User: The target is a bacterial Dps family protein: METVKKMNSYLADLAVMNVKLHNLHWNVVGKQFVSIHKFTEELYEDLFEKYDAVAEELKMLGEIPASTMVEYLKITDVKEESPRAFTVEEVLDHLVSDLNILKTKALHIRKSASEEDSFAVANMMEDHSSEYNKNLWFLKAMLAA

The starting minibinder is: HELAIELFIAYMRFRRPLRRLLRRARRRNRRRPRNNRRNGRNNRRRRRRNRRRDRRFRRLFKKLTRAFFFFLMRIFLELNS

Modelled complex:
């Protein structure tokens, strides 16, 4: 089913983002370290709840979610970064890029799910997209400053 | 910049427990009733009521998080003016 394939792709991104956000969380440097350390933590907590929710929706559709790191790495569009020091600006740039990937996939799932009358999935993706829009607006405002 | 980050963190911390409540309510509303399975008409009516309840709870969630978001953004804008 087309929606299921899209949901697994999105699930892979959410899983890889958890690891990537921890890299950014630990390795940001600069005067704003404490704030970005806290912000990336809130974000990986938030995205991990989305990860679980998407997997549970797949289960309710009668599917077995993709659930190994090998499979996630094969299908993710999120680009990992080597462990290193990141400036605050670098962290914000990565977050904007990655949240746009997540938003785009959420919107594609919403469209596919609506066409298939999978309204629980479509509603979840609408909520995810709205939250990403607020995150992106805030991040872009910080970068413009 | 520090205050703006802290305000957005507060918004995310406010939103997360509410989203958890919404998710739990949706799961409860999708469980099959323990009641007698008499016919398809009764099942359709029950599903319609559950969907209405889910939509109302979802709208309340959005109103509360939006109100808090705008409250925080108002404080942010006033501090930067």

Expert: All structures and binding changes discussed here are computed, and none is confirmed by measurement.

User: My colleague thinks that replacing binder Phe8 with Ile and Arg66 with Asn weakens binding. Is that true?

Expert: No, predicted binding is stronger, and this variant becomes the incumbent, the best design so far. On the binder's first helix, Ile8 keeps the ring's contacts with target Phe39, Asn135 and Phe138, while binder Leu7 now reaches Phe138 too. On the second helix, Asn66 hydrogen-bonds to target Lys134, where Arg66 has no lasting partner. A neutral amide plausibly suits that lysine better, but either replacement could be responsible.

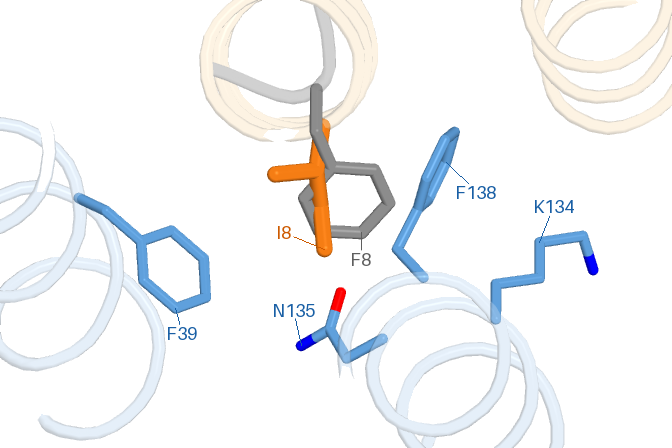
Phe8 to Ile near target Phe39, Lys134, Asn135 and Phe138, with the old side chain gray, the new one orange and target residues blue. Only one of the repeated predictions is pictured each time, with dashes for its possible hydrogen bonds; the text counts only contacts that most of the models share.

User: How would binding shift if the binder took on Arg32 to Ala?

Expert: It is predicted to stay about the same, so the incumbent stands. Neither side chain at this loop position holds on to the target.

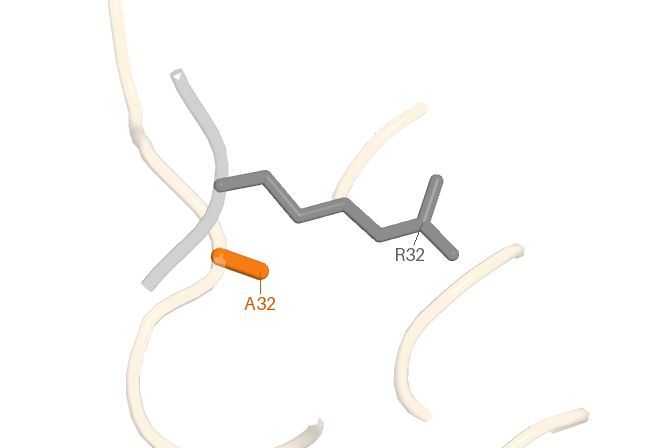
Arg32 to Ala, with no target residue near enough to draw.

User: Would it bind better or worse after Glu6 to Gly and Arg13 to Tyr?

Expert: Far worse, by prediction, with no reliable bound arrangement. In the incumbent, Glu6 only grazes target Ser35 and Lys38, while Arg13 forms a salt bridge with target Glu42. Tyrosine cannot supply that charge, and glycine may loosen the first helix, so both are suspects.

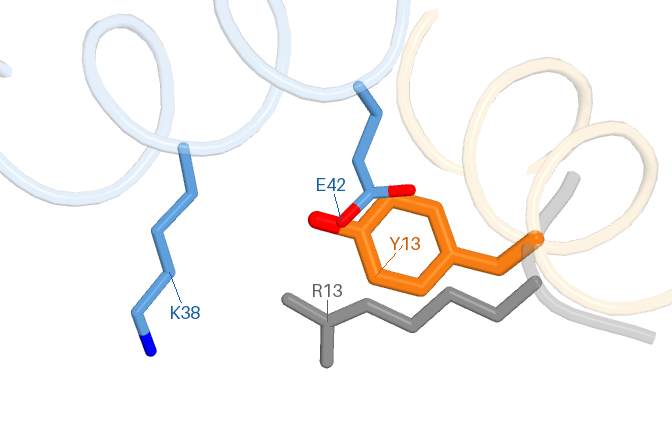
Arg13 to Tyr, overlaid on the earlier design's pose, near target Lys38 and Glu42.

User: Sort Ile9 to Lys with Leu22 to Ile into a bin: stronger binder, weaker binder or no change.

Expert: Much weaker in the predictions, which find no convincing pose. Ile9 rests against target Lys38, Phe39 and Glu42, whereas Leu22 only brushes target Asp127. Placing a positive charge beside Phe39 and Lys38 seems the likelier problem, though it is not tested alone.

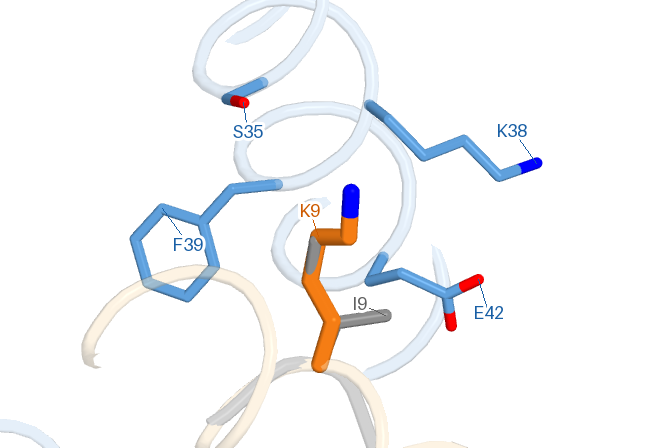
Ile9 to Lys near target Ser35, Lys38, Phe39 and Glu42.

User: Is the variant with Leu7 to Asn and Arg58 to Glu predicted to be the better binder?

Expert: No, it is predicted to be worse. Arg58, on the second helix, hydrogen-bonds to the backbone of target Asn123 and pairs with Glu126 and Asp127. Glu58 gives that up and brings a negative charge near Asp127. Asn7 still touches target Phe138, but a polar amide may suit that ring less well than leucine.

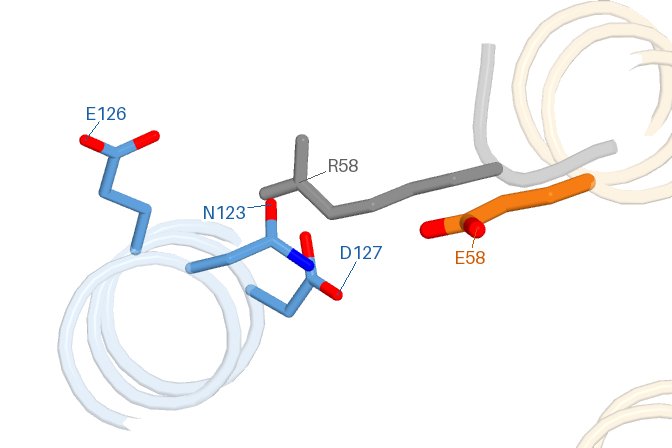
Arg58 to Glu near target Asn123, Glu126 and Asp127.

User: My colleague expects Arg16 to Lys with Arg30 to Lys to bind more poorly than the incumbent. Do you agree?

Expert: No, predicted binding is comparable, and the incumbent stays. Lys16 loses arginine's hydrogen bond to the backbone of target Glu42 but retains the salt bridges to Glu42 and Glu45, suggesting that charge matters most here. In the loop, Lys30 lies against target Met60 as Arg30 does.

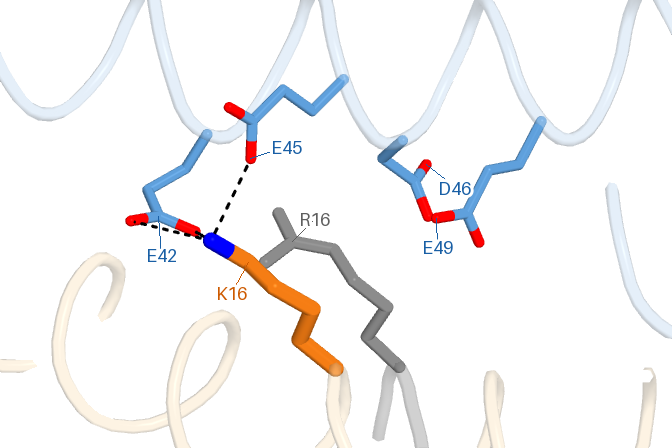
Arg16 to Lys near target Glu42, Glu45, Asp46 and Glu49.

User: What happens to binding with His1 to Phe and Arg58 to Phe?

Expert: It is expected to weaken. At the binder's tip, Phe1 settles against target Gln32, Val88, Leu92 and Met142, an area histidine hardly reaches. Phe58 touches target Asp127 but forfeits the salt bridges and the hydrogen bond to Asn123. That loss probably outweighs any benefit from the new packing.

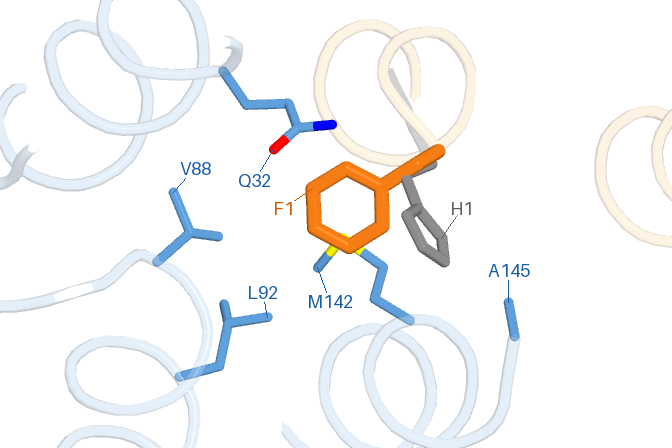
His1 to Phe near target Gln32, Val88, Leu92, Met142 and Ala145.

User: Is binding better or worse after Arg19 to Lys and Arg26 to Lys?

Expert: Neither; it is predicted to be similar, so these are not kept. Lys26 preserves a salt bridge to target Glu57. Lys19 makes no lasting contact, although Arg19 pairs with target Asp46, Glu49 and Glu131. Arg19 also sits near the target's positive Lys50, and repulsion there may offset those attractions.

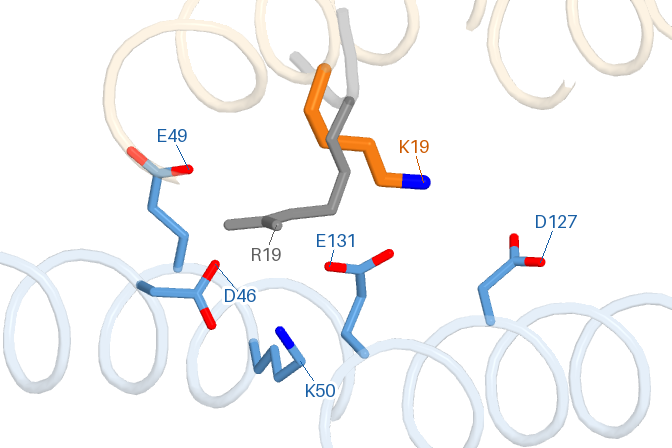
Arg19 to Lys near target Asp46, Glu49, Lys50, Asp127 and Glu131.

User: Where does Leu7 to Ser with Arg58 to Ala belong: stronger, weaker or unchanged?

Expert: Weaker, as modelled. Ser7 still meets target Phe138, but Ala58 is too short for Asn123, Glu126 or Asp127. Glutamate, phenylalanine and alanine at position 58 all accompany a decline, which points to a need for positive charge, though each comes with a second replacement.

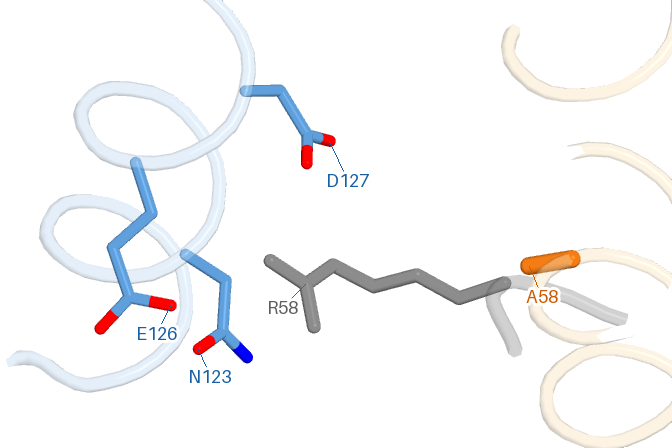
Arg58 to Ala near target Asn123, Glu126 and Asp127.

User: Is Arg15 to Lys with Phe69 to Gln predicted to improve on the incumbent?

Expert: No, it is predicted to be far worse, with no dependable placement on the target. Arg15 bridges target Asp46 and Glu131, and Phe69, on the second helix, lies against target Lys134, Trp137 and Phe138. Lysine keeps the charge while glutamine removes the ring, so I suspect position 69, without being able to clear position 15.

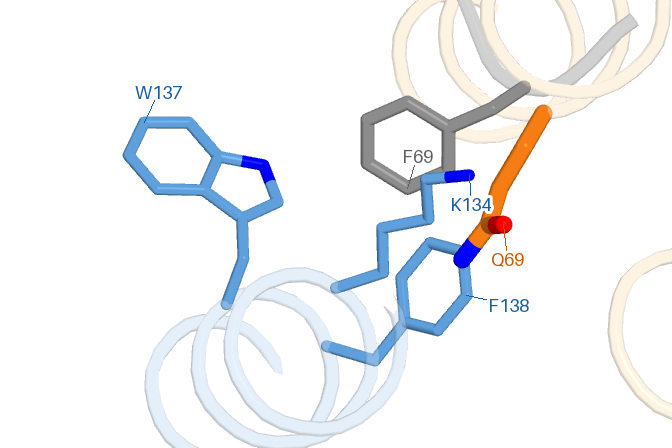
Phe69 to Gln near target Lys134, Trp137 and Phe138.

User: My colleague believes Met73 to Lys makes a poorer binder. Is that so?

Expert: No, it is predicted to bind more strongly and becomes the incumbent. Met73 touches target Trp137 and Phe138; Lys73 keeps only Trp137, but binder Phe76 and Leu77 now join it on that ring. Lysine's hydrocarbon stem can lie along a tryptophan with its charge exposed, which may let this end of the helix settle closer.

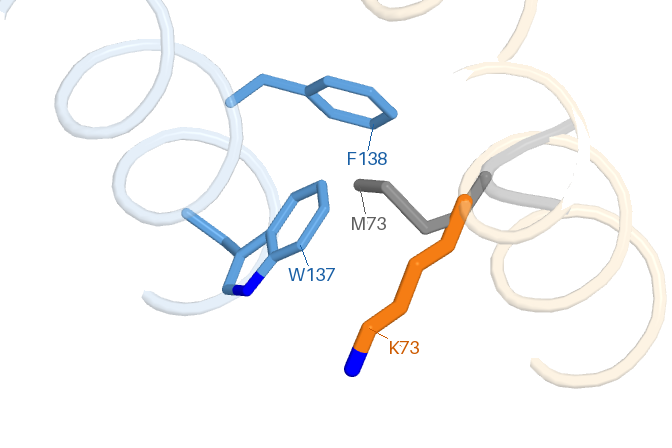
Met73 to Lys near target Trp137 and Phe138.

User: How would binding respond to Phe69 to Asp?

Expert: It is predicted to weaken drastically, and no credible pose emerges. In the incumbent, Phe69 rests on target Lys134 and Phe138. Aspartate might seem a match for the lysine, but this lone replacement suggests that the site needs nonpolar cover far more than an opposite charge.

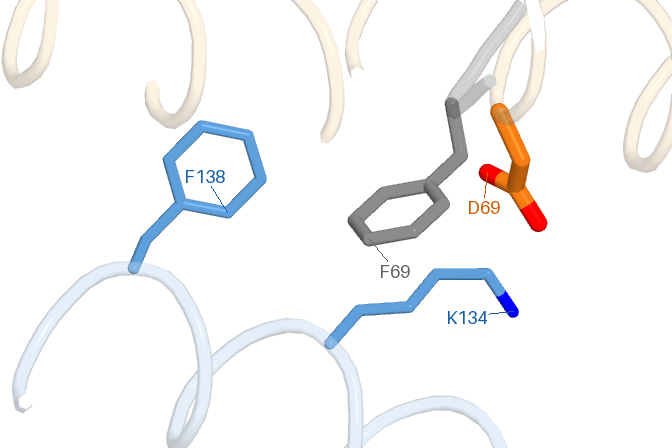
Phe69 to Asp near target Lys134 and Phe138.

User: Better or worse with Glu6 to Arg and Phe69 to Ile?

Expert: Far worse, according to the prediction, again without a trustworthy pose. Glu6 now pairs with target Lys38, which arginine would repel. Isoleucine is nonpolar but may lack the broad face that Phe69 offers target Lys134 and Phe138. Either could account for the result.

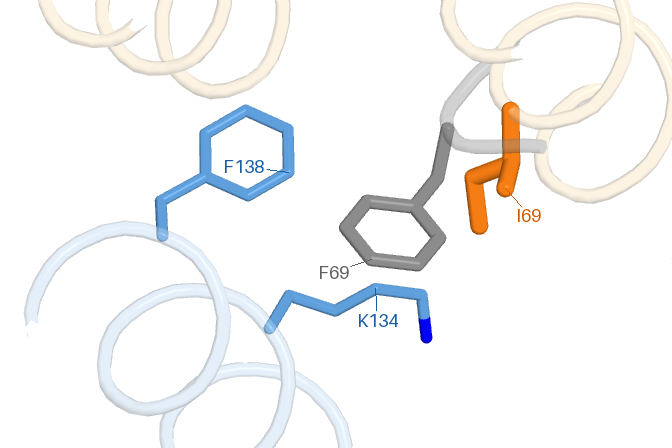
Phe69 to Ile near target Lys134 and Phe138.

User: Would you file Asp54 to Glu with Lys62 to Arg under stronger, weaker or no change?

Expert: Stronger, by prediction, making it the new incumbent. Both positions are on the second helix. Position 54 has no stable target partner before or after, and Arg62 pairs with target Glu126 just as lysine does, so the contacts do not explain the gain. Glutamate generally favors a helix more than aspartate, which might help.

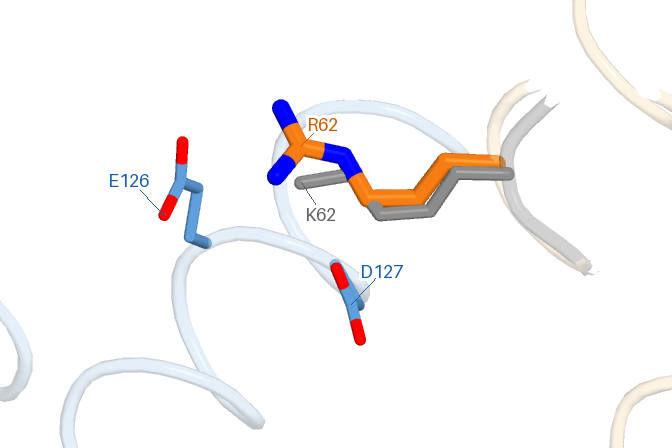
Lys62 to Arg near target Glu126 and Asp127.

User: Is the Arg16 to His variant predicted to be the better binder?

Expert: No, it is predicted to be worse. The shorter, mostly neutral histidine trades salt bridges with target Glu42 and Glu45 for a hydrogen bond to Glu49. Binder Arg58 also loses its bonds to target Asn123, Glu126 and Asp127. Since lysine is tolerated at position 16, a long, positive side chain appears to be the requirement.

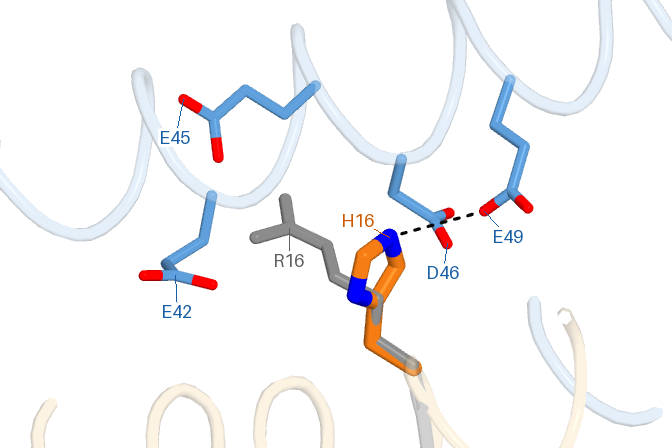
Arg16 to His near target Glu42, Glu45, Asp46 and Glu49.

User: My colleague suspects that Arg19 to Ala with Phe61 to Tyr binds less well. What is your opinion?

Expert: Predicted binding is stronger, and this becomes the incumbent. Ala19 gives up salt bridges to target Asp46, Glu49 and Glu131 but escapes the like charge of Lys50, consistent with the earlier hint that Arg19 is dispensable. Tyr61's hydroxyl hydrogen-bonds to target Glu131, which phenylalanine only skims. The two contributions cannot be separated.

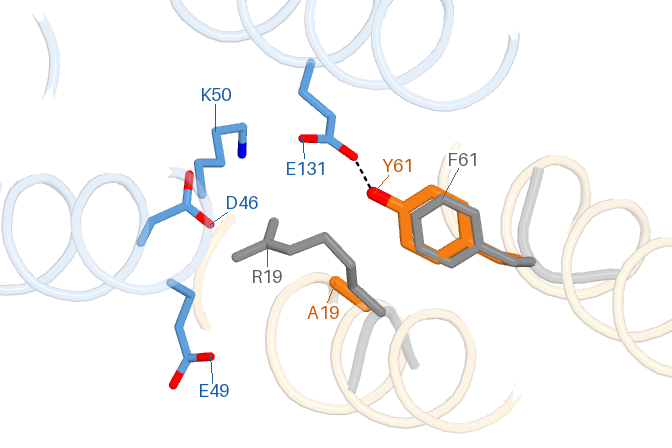
Arg19 to Ala and Phe61 to Tyr near target Asp46, Glu49, Lys50 and Glu131.

User: Which way would binding move with Arg16 to Tyr and Leu72 to Ala?

Expert: It is expected to weaken. Tyr16 loses the salt bridges to target Glu42 and Glu45 and makes only glancing contact with Glu49. Position 72 is marginal to target Phe138 either way. As with histidine, the missing charge at position 16 is the likelier cause, though Ala72 could affect the binder's own packing.

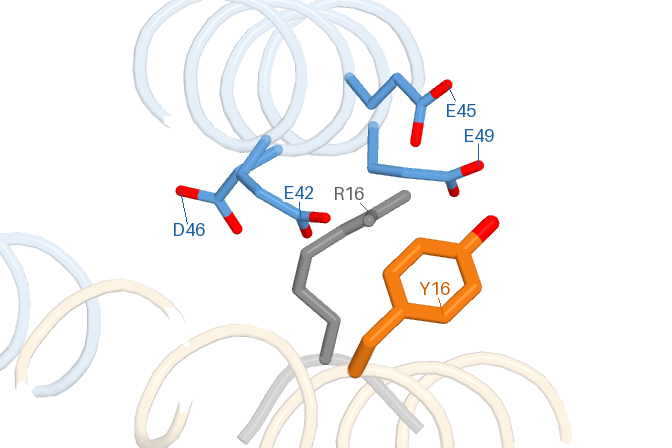
Arg16 to Tyr near target Glu42, Glu45, Asp46 and Glu49.

User: Does it bind better or worse after Ala4 to Met and Asn80 to Leu?

Expert: Neither; predicted binding is similar, and the incumbent remains. Met4 touches target Met142 as alanine already does, and Leu80 just reaches target Ala145, where Asn80 has no firm contact. Binder Phe76 gains Met142 while Leu7 loses target Phe138, so the extra bulk seems mainly to redistribute the packing.

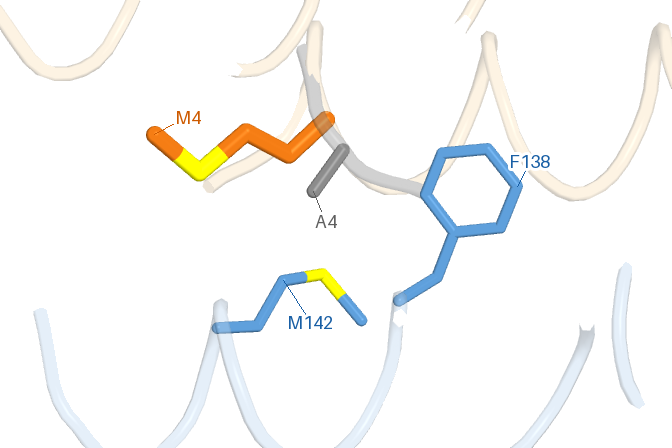
Ala4 to Met near target Phe138 and Met142.

User: Which design is best overall?

Expert: It is the one carrying Phe8 to Ile, Arg19 to Ala, Asp54 to Glu, Phe61 to Tyr, Lys62 to Arg, Arg66 to Asn and Met73 to Lys. It is predicted to bind far better than the starting design, with a confidently modelled interface.

Its sequence is: HELAIELIIAYMRFRRPLARLLRRARRRNRRRPRNNRRNGRNNRRRRRRNRRRERRFRRLYRKLTNAFFFFLKRIFLELNS

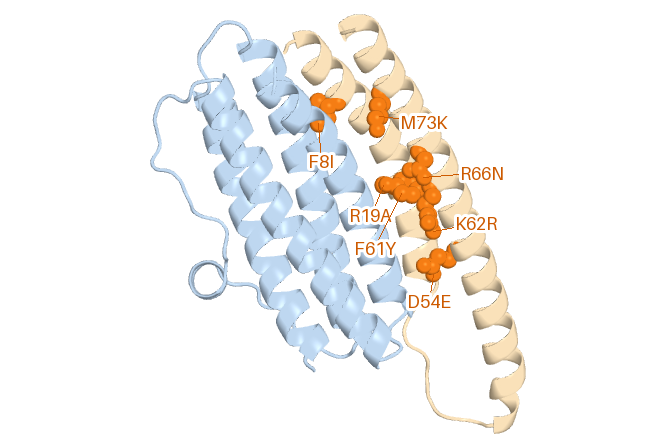
The final complex, with the target pale blue, the binder pale orange and side chains that differ from the start as orange spheres.

User: What does this target want from a binder?

Expert: The predictions favor nonpolar packing beside well-placed positive charges. Binder Ile5, Ile8, Ile9 and Met12 cover the surface around target Phe39, Phe138 and Met142. Phe69, Lys73, Phe76 and Leu77 gather around target Trp137, and every variant that replaces Phe69 fares far worse.

The target's acidic surface favors arginine or lysine at binder position 16, facing Glu42 and Glu45, and apparently arginine at 58, facing Glu126 and Asp127. Binder Arg13 and Arg15 also pair with target acids, though neither is tested alone. Neutral hydrogen-bonding side chains appear to suit positions 61 and 66, opposite target Glu131 and Lys134.

The predictions argue against removing the ring at binder position 69 or the charge at 16 and, less certainly, against losing Arg58, putting lysine at 9 or altering Glu6. Not every salt bridge needs preserving: position 19, close to target Lys50, does well with alanine.